# Shaping a nanobody against an RCK C-terminal domain-containing protein

An aspartate stands beside a proline at the end of a helix, just before the chain runs out into a short tail. This pair is the landmark of the site on our target, an RCK C-terminal domain-containing protein from Actinomycetes. The binder is a nanobody of 121 residues. Every structure and binding outcome here comes from computer prediction, and none from measurement.

Target sequence: MARGWEADPTASLSRRLGLSAKDLDSTGGRDGCPDIWELDNGDIAVIGRDLTTSYRGRLPADVSVAADERLVVIPRRMLLAAKPDIPDA

Starting nanobody: QVQLVESGGGLVQAGGSLRLSCTASGYTSNIAMMAWYRQAPGKERELVAAIFDGGETIYADSVKGRFTISRDNTKNTVSLQMDSLKPEDTAVYYCNAKKLRRSPSDENNFWGQGTQVTVSS

Modelled complex:
């Protein structure tokens, strides 16, 4: 059986990709702001605004959010600033 | 791998101007972003301005309209023109450069040693 991907809850945050929310948002930083981190197993952790309920009923037909998943939203500039930190391999 | 050397700091009266400059040397290909950060005593280091190799800029709200970041990609130099300086701008200013990261083990984030800017009232 080919196993699909599963998150490893024991993986640790290794490094931020891009710029912090504080650096991107000059109105002041708060704990729990959106962020993108590489984990020590190579996977990516994303902190974003949880808008799962807001998008319920508005997802394309081929998109679903499982009970243990959330739809999170991050600023566009945060993803763009992360590009230089994403390795090719 | 990349060395960054800042210049242009000093003492200036409120309302005055300074121009900071930073030159990157060493293995300077693929520098995707150059930036200025600052740190005042007892405060956390904060982003002041950043410029990407495509020309896009980011400014802290506290400096918008007063500071201008510019970059000369052919000389790997970033400058910060600081006008209408306030005592609150007093800090050590650090040059930062970020190269494109190619593998997970690459160090791609480089810092200068800093230059002091002091604005007297």

Numbering is sequential along each chain and follows no antibody scheme. The landmark pair is the target's Pro84 and Asp85, and the binder's third variable loop, CDR3, lies along it and the tail. CDR1 also reaches Pro84, CDR2 meets the target's Ala81, and the framework contacts the target's Lys22, Asp23 and Ser26.

Each round makes one swap in the incumbent, the best design so far, and compares the result with it.

## 1. Alanine 32 to phenylalanine

The binder's Ala32, in CDR1, rests against the target's Pro84. Introducing phenylalanine here decreases the predicted affinity, so the starting design stays.

The ring reaches the target's Leu80 and Lys83 as well as Pro84. However, the binder's Arg101 loses its salt bridge to the target's Glu38 and its packing with Arg15, while the binder's Lys98 no longer lies snugly against Asp85. The added bulk probably shifts CDR3, so a local gain is paid for elsewhere.

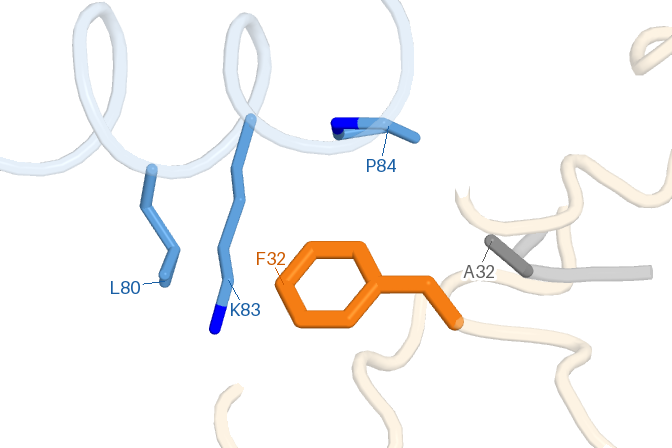
Alanine 32 to phenylalanine beside the target's Leu80, Lys83 and Pro84, with the old side chain gray, the new one orange and target residues blue. These views use one predicted model apiece and draw its polar contacts as dashes; the text goes by what most predictions agree on, which may be fewer bonds.

## 2. Serine 103 to isoleucine

Ser103, in the binder's CDR3, only grazes the target's Pro87. Introduced into the binder, isoleucine gives a predicted affinity that is about the same, and the swap is not kept.

Ile103 brushes the target's Pro87 and Ala89, and the binder's Arg102 gains a backbone hydrogen bond with Ala89. A hydrophobic side chain pays when it is buried, and this one probably stays too exposed.

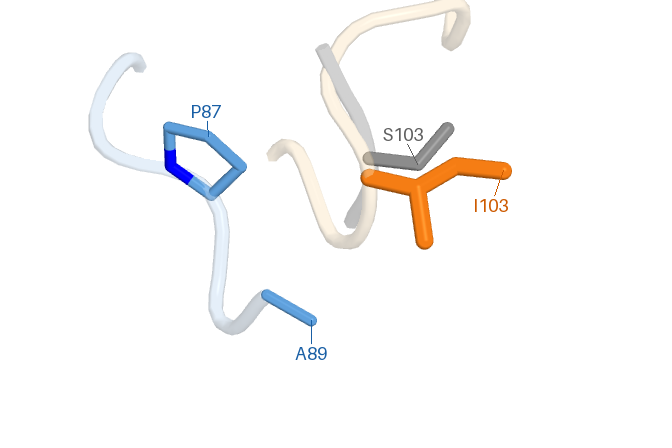
Serine 103 to isoleucine, with the target's Pro87 and Ala89.

## 3. Asparagine 108 to isoleucine

The binder's Asn108, in CDR3, hydrogen-bonds to the target's Arg15 and Asp85. Grafting isoleucine onto the incumbent greatly loosens its predicted grip, and the swap is dropped.

The variant has no reliable placement on the target, so we cannot read new contacts. An amide can both accept and donate hydrogen bonds, which suits a place between opposite charges. Isoleucine does neither, and presumably leaves those groups without a partner.

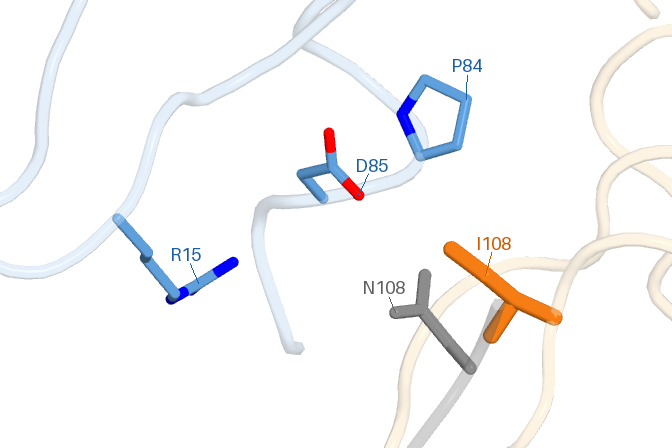
Asparagine 108 to isoleucine, with the target's Arg15, Pro84 and Asp85.

## 4. Lysine 99 to tyrosine

Lys99, in the binder's CDR3, has only glancing contact with the target's Pro84. Introducing tyrosine leaves the computed affinity essentially unchanged, and the incumbent stands.

The ring is just as marginal to the interface. Elsewhere, the binder's Tyr37 gains a hydrogen bond to the target's Asp23, while the binder's Lys98 loses its packing with Pro84. These shifts may offset each other.

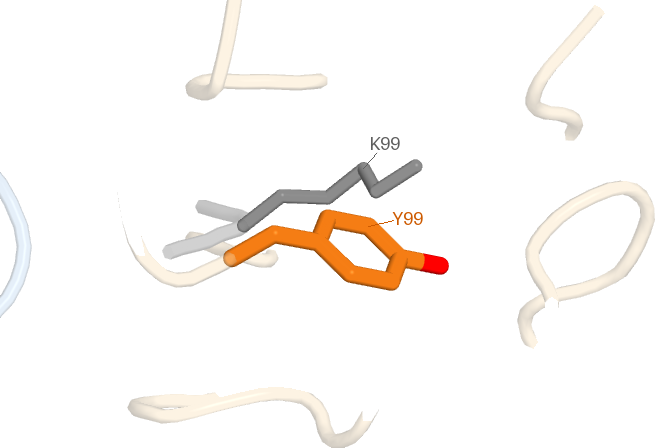
Lysine 99 to tyrosine, with no target residue near enough to draw.

## 5. Alanine 32 to isoleucine

We return to the binder's Ala32, whose methyl group meets the target's Pro84. Introduced here, isoleucine gives a predicted affinity that is severely compromised, so alanine stays.

The model cannot settle on a bound arrangement. Both larger residues tried here fare worse than alanine, suggesting that space is tight. Isoleucine branches right next to the backbone, which may make its bulk harder to turn aside than a phenylalanine ring.

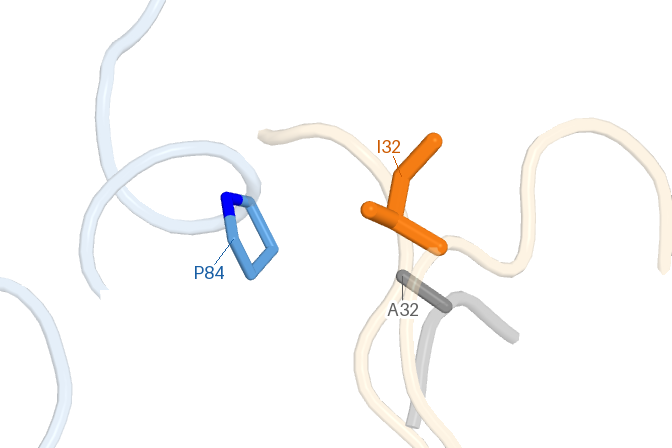
Alanine 32 to isoleucine, with the target's Pro84.

## 6. Lysine 98 to tyrosine

The binder's Lys98, in CDR3, lies against the target's Pro84 and Asp85 and forms a salt bridge with the aspartate. Grafting tyrosine onto the incumbent sharply weakens its modelled hold, and the swap is discarded.

No trustworthy complex emerges. The likely cost is twofold: Asp85 loses a positive partner, and a broad, stiff ring must fit where a slender chain lay.

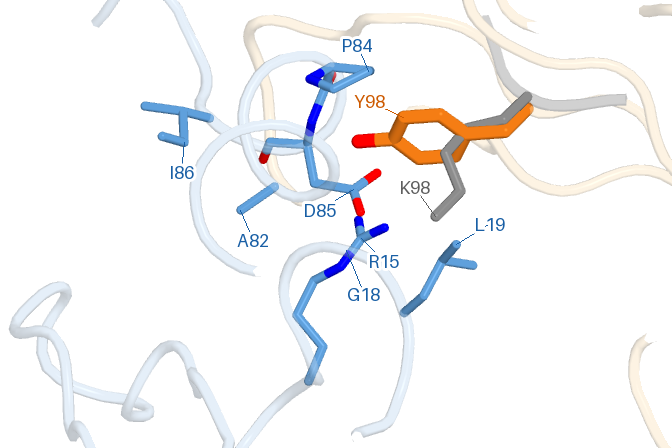
Lysine 98 to tyrosine, laid onto the earlier design's pose, with the target's Arg15, Gly18, Leu19, Ala82, Pro84, Asp85 and Ile86.

## 7. Proline 104 to lysine

Pro104, in the binder's CDR3, sits against Pro87 in the target's tail. Introducing lysine makes little difference to the predicted affinity, and proline is retained.

Lys104 skims the target's Glu38, Asn41, Gly42, Pro87 and Ala89, but forms no salt bridge with the glutamate. Being near an opposite charge does not ensure pairing with it, and the loss of the proline contact seems to cost little.

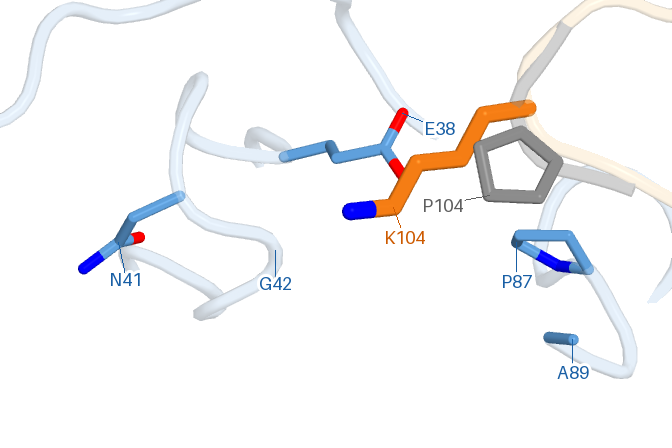
Proline 104 to lysine, with the target's Glu38, Asn41, Gly42, Pro87 and Ala89.

## 8. Aspartate 106 to proline

The binder's Asp106, also in CDR3, lies at the fringe of the target's Arg15. Introduced into the binder, proline gives a lower predicted affinity and is not carried forward.

Pro106 touches Arg15 just as lightly, but the binder's Arg102 loses its backbone hydrogen bond with the target's Asp88, and the binder's Pro104 comes away from Pro87. Proline restricts backbone angles, so it probably bends the loop out of register with the tail.

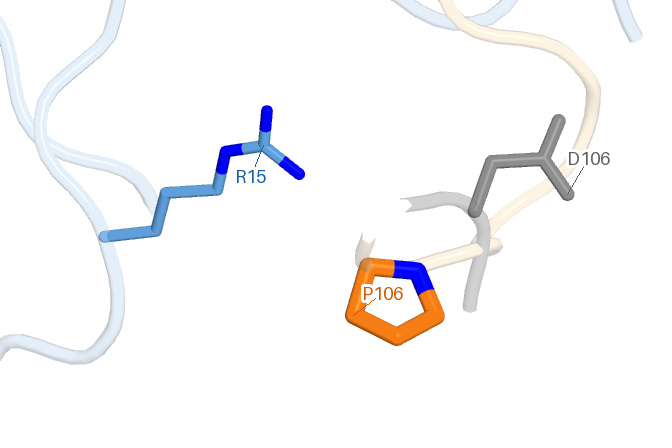
Aspartate 106 to proline, with the target's Arg15.

## 9. Proline 104 to threonine

The binder's Pro104, resting on the target's Pro87, now gives way to a small polar residue. Grafting threonine onto the incumbent leaves its predicted grip much as it was, and the incumbent remains.

Thr104 makes only faint contact with the target's Glu38 and Pro87. Since lysine is tolerated too, this position appears to depend little on its side chain.

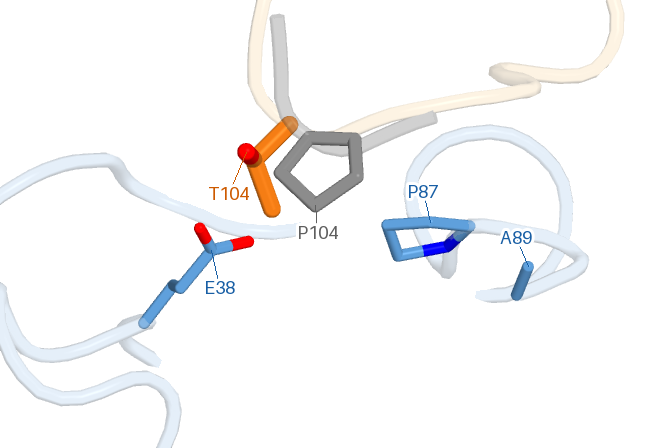
Proline 104 to threonine, with the target's Glu38, Pro87 and Ala89.

## 10. Lysine 98 to arginine

The binder's Lys98 covers the target's Pro84 and pairs its charge with Asp85. Introducing arginine leaves the expected affinity about level, so lysine stays.

Arg98 keeps the Pro84 contact and the salt bridge, and adds a hydrogen bond to the backbone of the target's Gly18. Unlike tyrosine, it preserves a positive charge on a long, flexible chain, which is probably what the position needs.

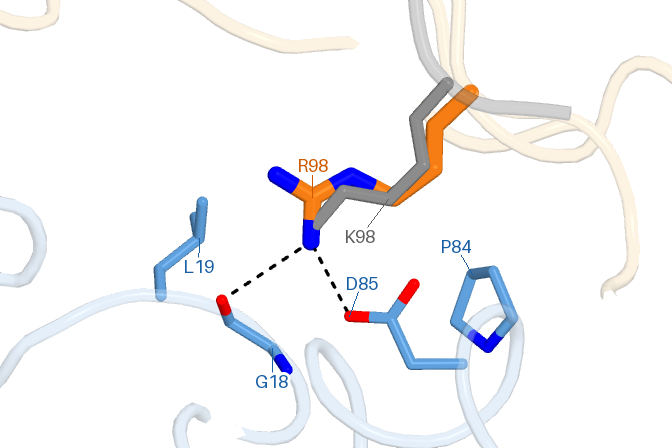
Lysine 98 to arginine, with the target's Gly18, Leu19, Pro84 and Asp85.

## 11. Isoleucine 58 to tyrosine

Ile58, in the binder's CDR2, lightly touches the target's Leu19, Leu24 and Arg77. Introduced here, tyrosine gives a far poorer predicted affinity, and the swap is set aside.

The variant cannot be placed with any certainty. One plausible reading is that isoleucine faces a confined, partly hydrophobic space that cannot take a long ring with a polar tip. Light contact need not mean spare room.

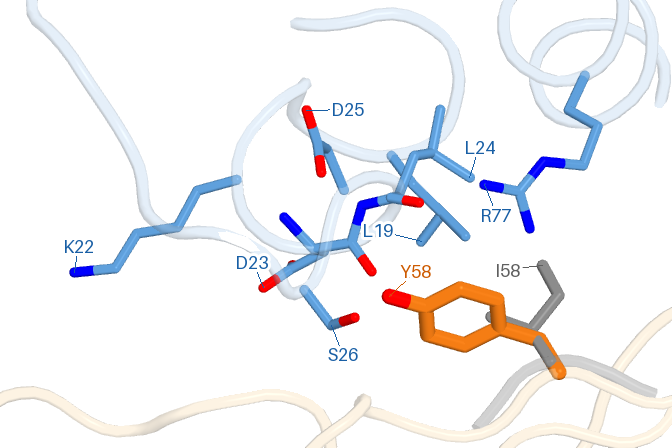
Isoleucine 58 to tyrosine, laid onto the earlier design's pose, with the target's Leu19, Lys22, Asp23, Leu24, Asp25, Ser26 and Arg77.

## 12. Lysine 98 to histidine

Again the swap falls on the binder's Lys98, the partner of the target's Pro84 and Asp85. Grafting histidine onto the incumbent loosens its computed grip, and lysine is kept.

His98 hydrogen-bonds to Asp85, but the salt bridge and the packing are gone. Histidine is shorter and mostly uncharged at neutral pH. Taken together, the variants suggest an order: a long cation serves best, a small polar ring less well, and a large neutral ring worst.

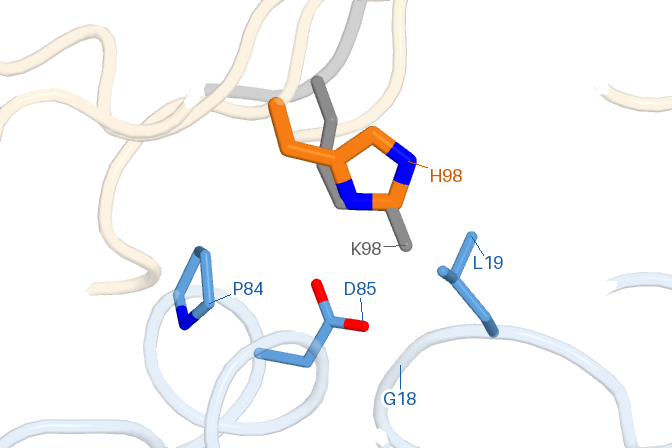
Lysine 98 to histidine, with the target's Gly18, Leu19, Pro84 and Asp85.

## 13. Leucine 100 to arginine

Leu100, in the binder's CDR3, leans on the target's Pro84. Introducing arginine increases the predicted affinity, and this variant becomes the incumbent.

Arg100 only brushes Pro84, so the contacts do not explain the gain. A positive charge may suit the nearby acidic residues, the target's Asp85 and Asp88, but that is conjecture.

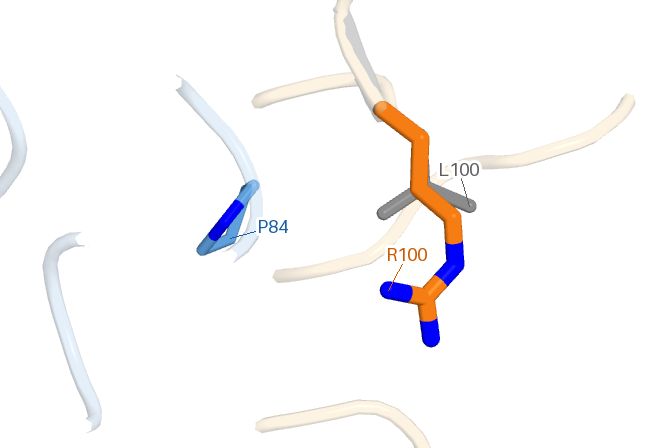
Leucine 100 to arginine, with the target's Pro84.

## 14. Glutamate 56 to tryptophan

The binder's Glu56, in CDR2, hardly reaches the target's Leu80. Introduced alongside Arg100, tryptophan gives a predicted affinity that is improved, and the new incumbent carries both swaps.

Trp56 lies across the target's Arg77, Leu80 and Ala81. Its broad indole ring can cover the nonpolar surface of this helix, including the arginine's stalk, as glutamate cannot, and this is the likely benefit. In addition, the binder's Asn108 gains a hydrogen bond to the Pro84 backbone, and the binder's Asp61 no longer sits close to the like charge of the target's Asp25.

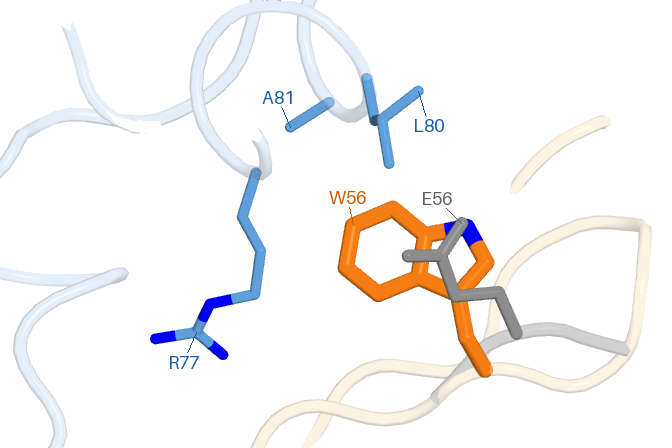
Glutamate 56 to tryptophan, with the target's Arg77, Leu80 and Ala81.

## 15. Aspartate 106 to asparagine

The binder's Asp106 still only skirts the target's Arg15. Grafting asparagine onto the incumbent leaves its modelled grip about the same, and the swap is not adopted.

Asn106 keeps the faint contact, and the binder's Arg100 gains a salt bridge to the target's Asp88 without evident benefit. The charge at 106 seems dispensable, which supports blaming backbone strain for the earlier result with proline.

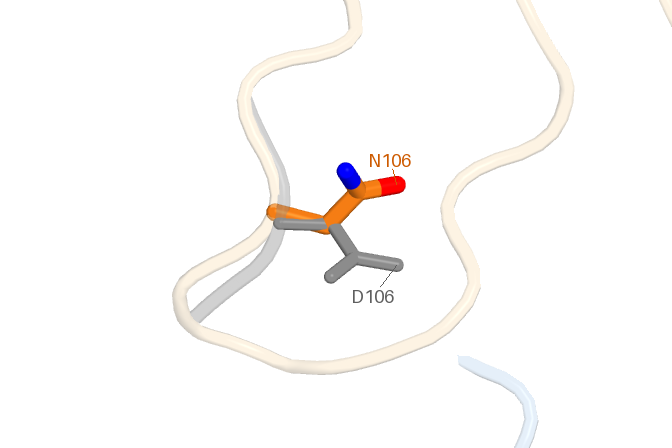
Aspartate 106 to asparagine, with no target residue near enough to draw.

## 16. Methionine 33 to tyrosine

Met33, in the binder's CDR1, has no lasting contact with the target. Introducing tyrosine leaves the predicted affinity roughly unchanged, so methionine remains.

The ring does settle against the target's Leu19. Perhaps it buries too little surface to matter, since a new contact is not automatically a useful one.

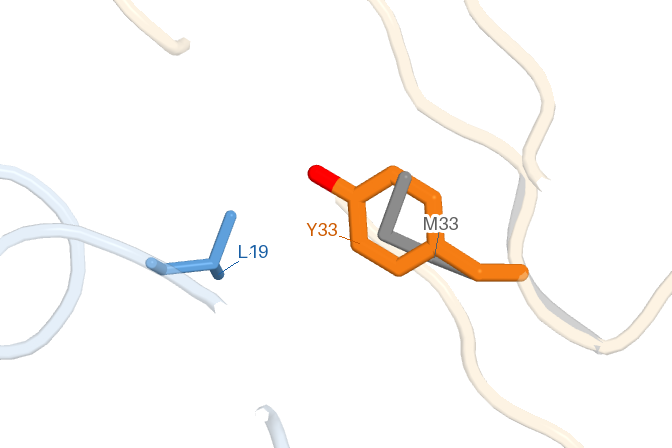
Methionine 33 to tyrosine, with the target's Leu19.

## 17. Arginine 102 to lysine

In the incumbent, Arg102 of CDR3 makes a backbone-to-backbone hydrogen bond with the target's Asp88. Introduced into the binder, lysine gives a predicted affinity that is conserved, and the incumbent stands.

Lys102 makes the same bond. The swap preserves both the main chain and the positive charge, which probably explains its neutrality.

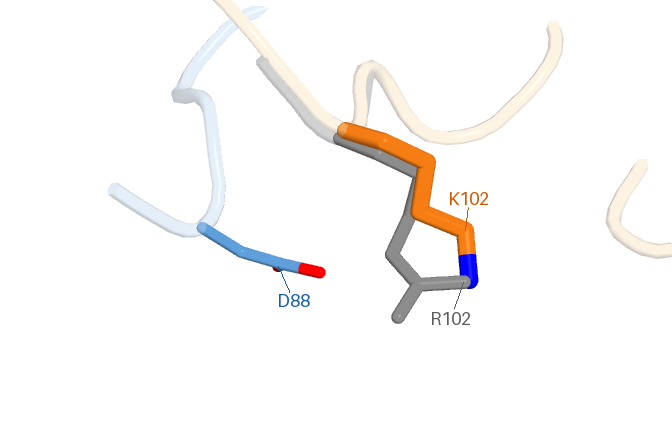
Arginine 102 to lysine, with the target's Asp88.

## What this target wants from a binder

The best design comes from round 14 and carries leucine 100 to arginine and glutamate 56 to tryptophan. It is predicted to bind far better than the starting nanobody, although its modelled interface is only moderately certain.

Final nanobody: QVQLVESGGGLVQAGGSLRLSCTASGYTSNIAMMAWYRQAPGKERELVAAIFDGGWTIYADSVKGRFTISRDNTKNTVSLQMDSLKPEDTAVYYCNAKKRRRSPSDENNFWGQGTQVTVSS

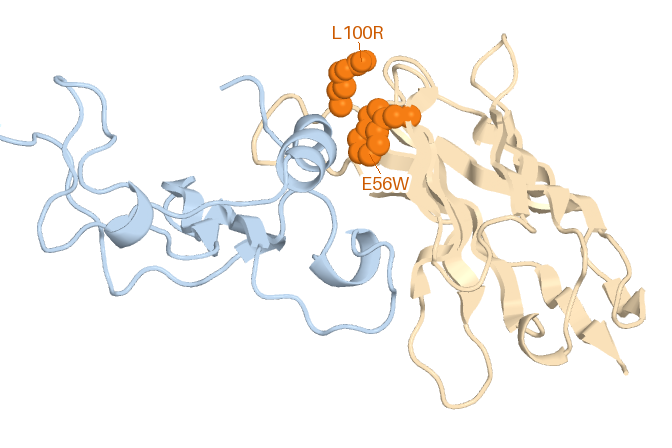
The whole final complex, with the target pale blue, the binder pale orange and the side chains that differ from the start as orange spheres.

The predictions favor a polar core around the target's Asp85: lysine or arginine at binder position 98, and asparagine at 108 to link Asp85 with Arg15. The binder's Arg101, never swapped, pairs with the target's Glu38 and bonds to the backbone of Pro84 and Asp85, while the main chain at binder position 102 holds Asp88.

Around that core, they favor a small residue at 32 against the target's Pro84, and tryptophan at 56 over its Arg77, Leu80 and Ala81. Arginine is preferred to leucine at 100, for reasons that remain unclear. Binder positions 33, 99, 103 and 104 tolerate the swaps tried but gain nothing from them.

The predictions argue against bulk at 32, tyrosine at 58, neutral rings at 98, a hydrophobic residue at 108 and proline at 106. They favor adding nonpolar contact along the target's helix while leaving the polar network and shape of CDR3 intact.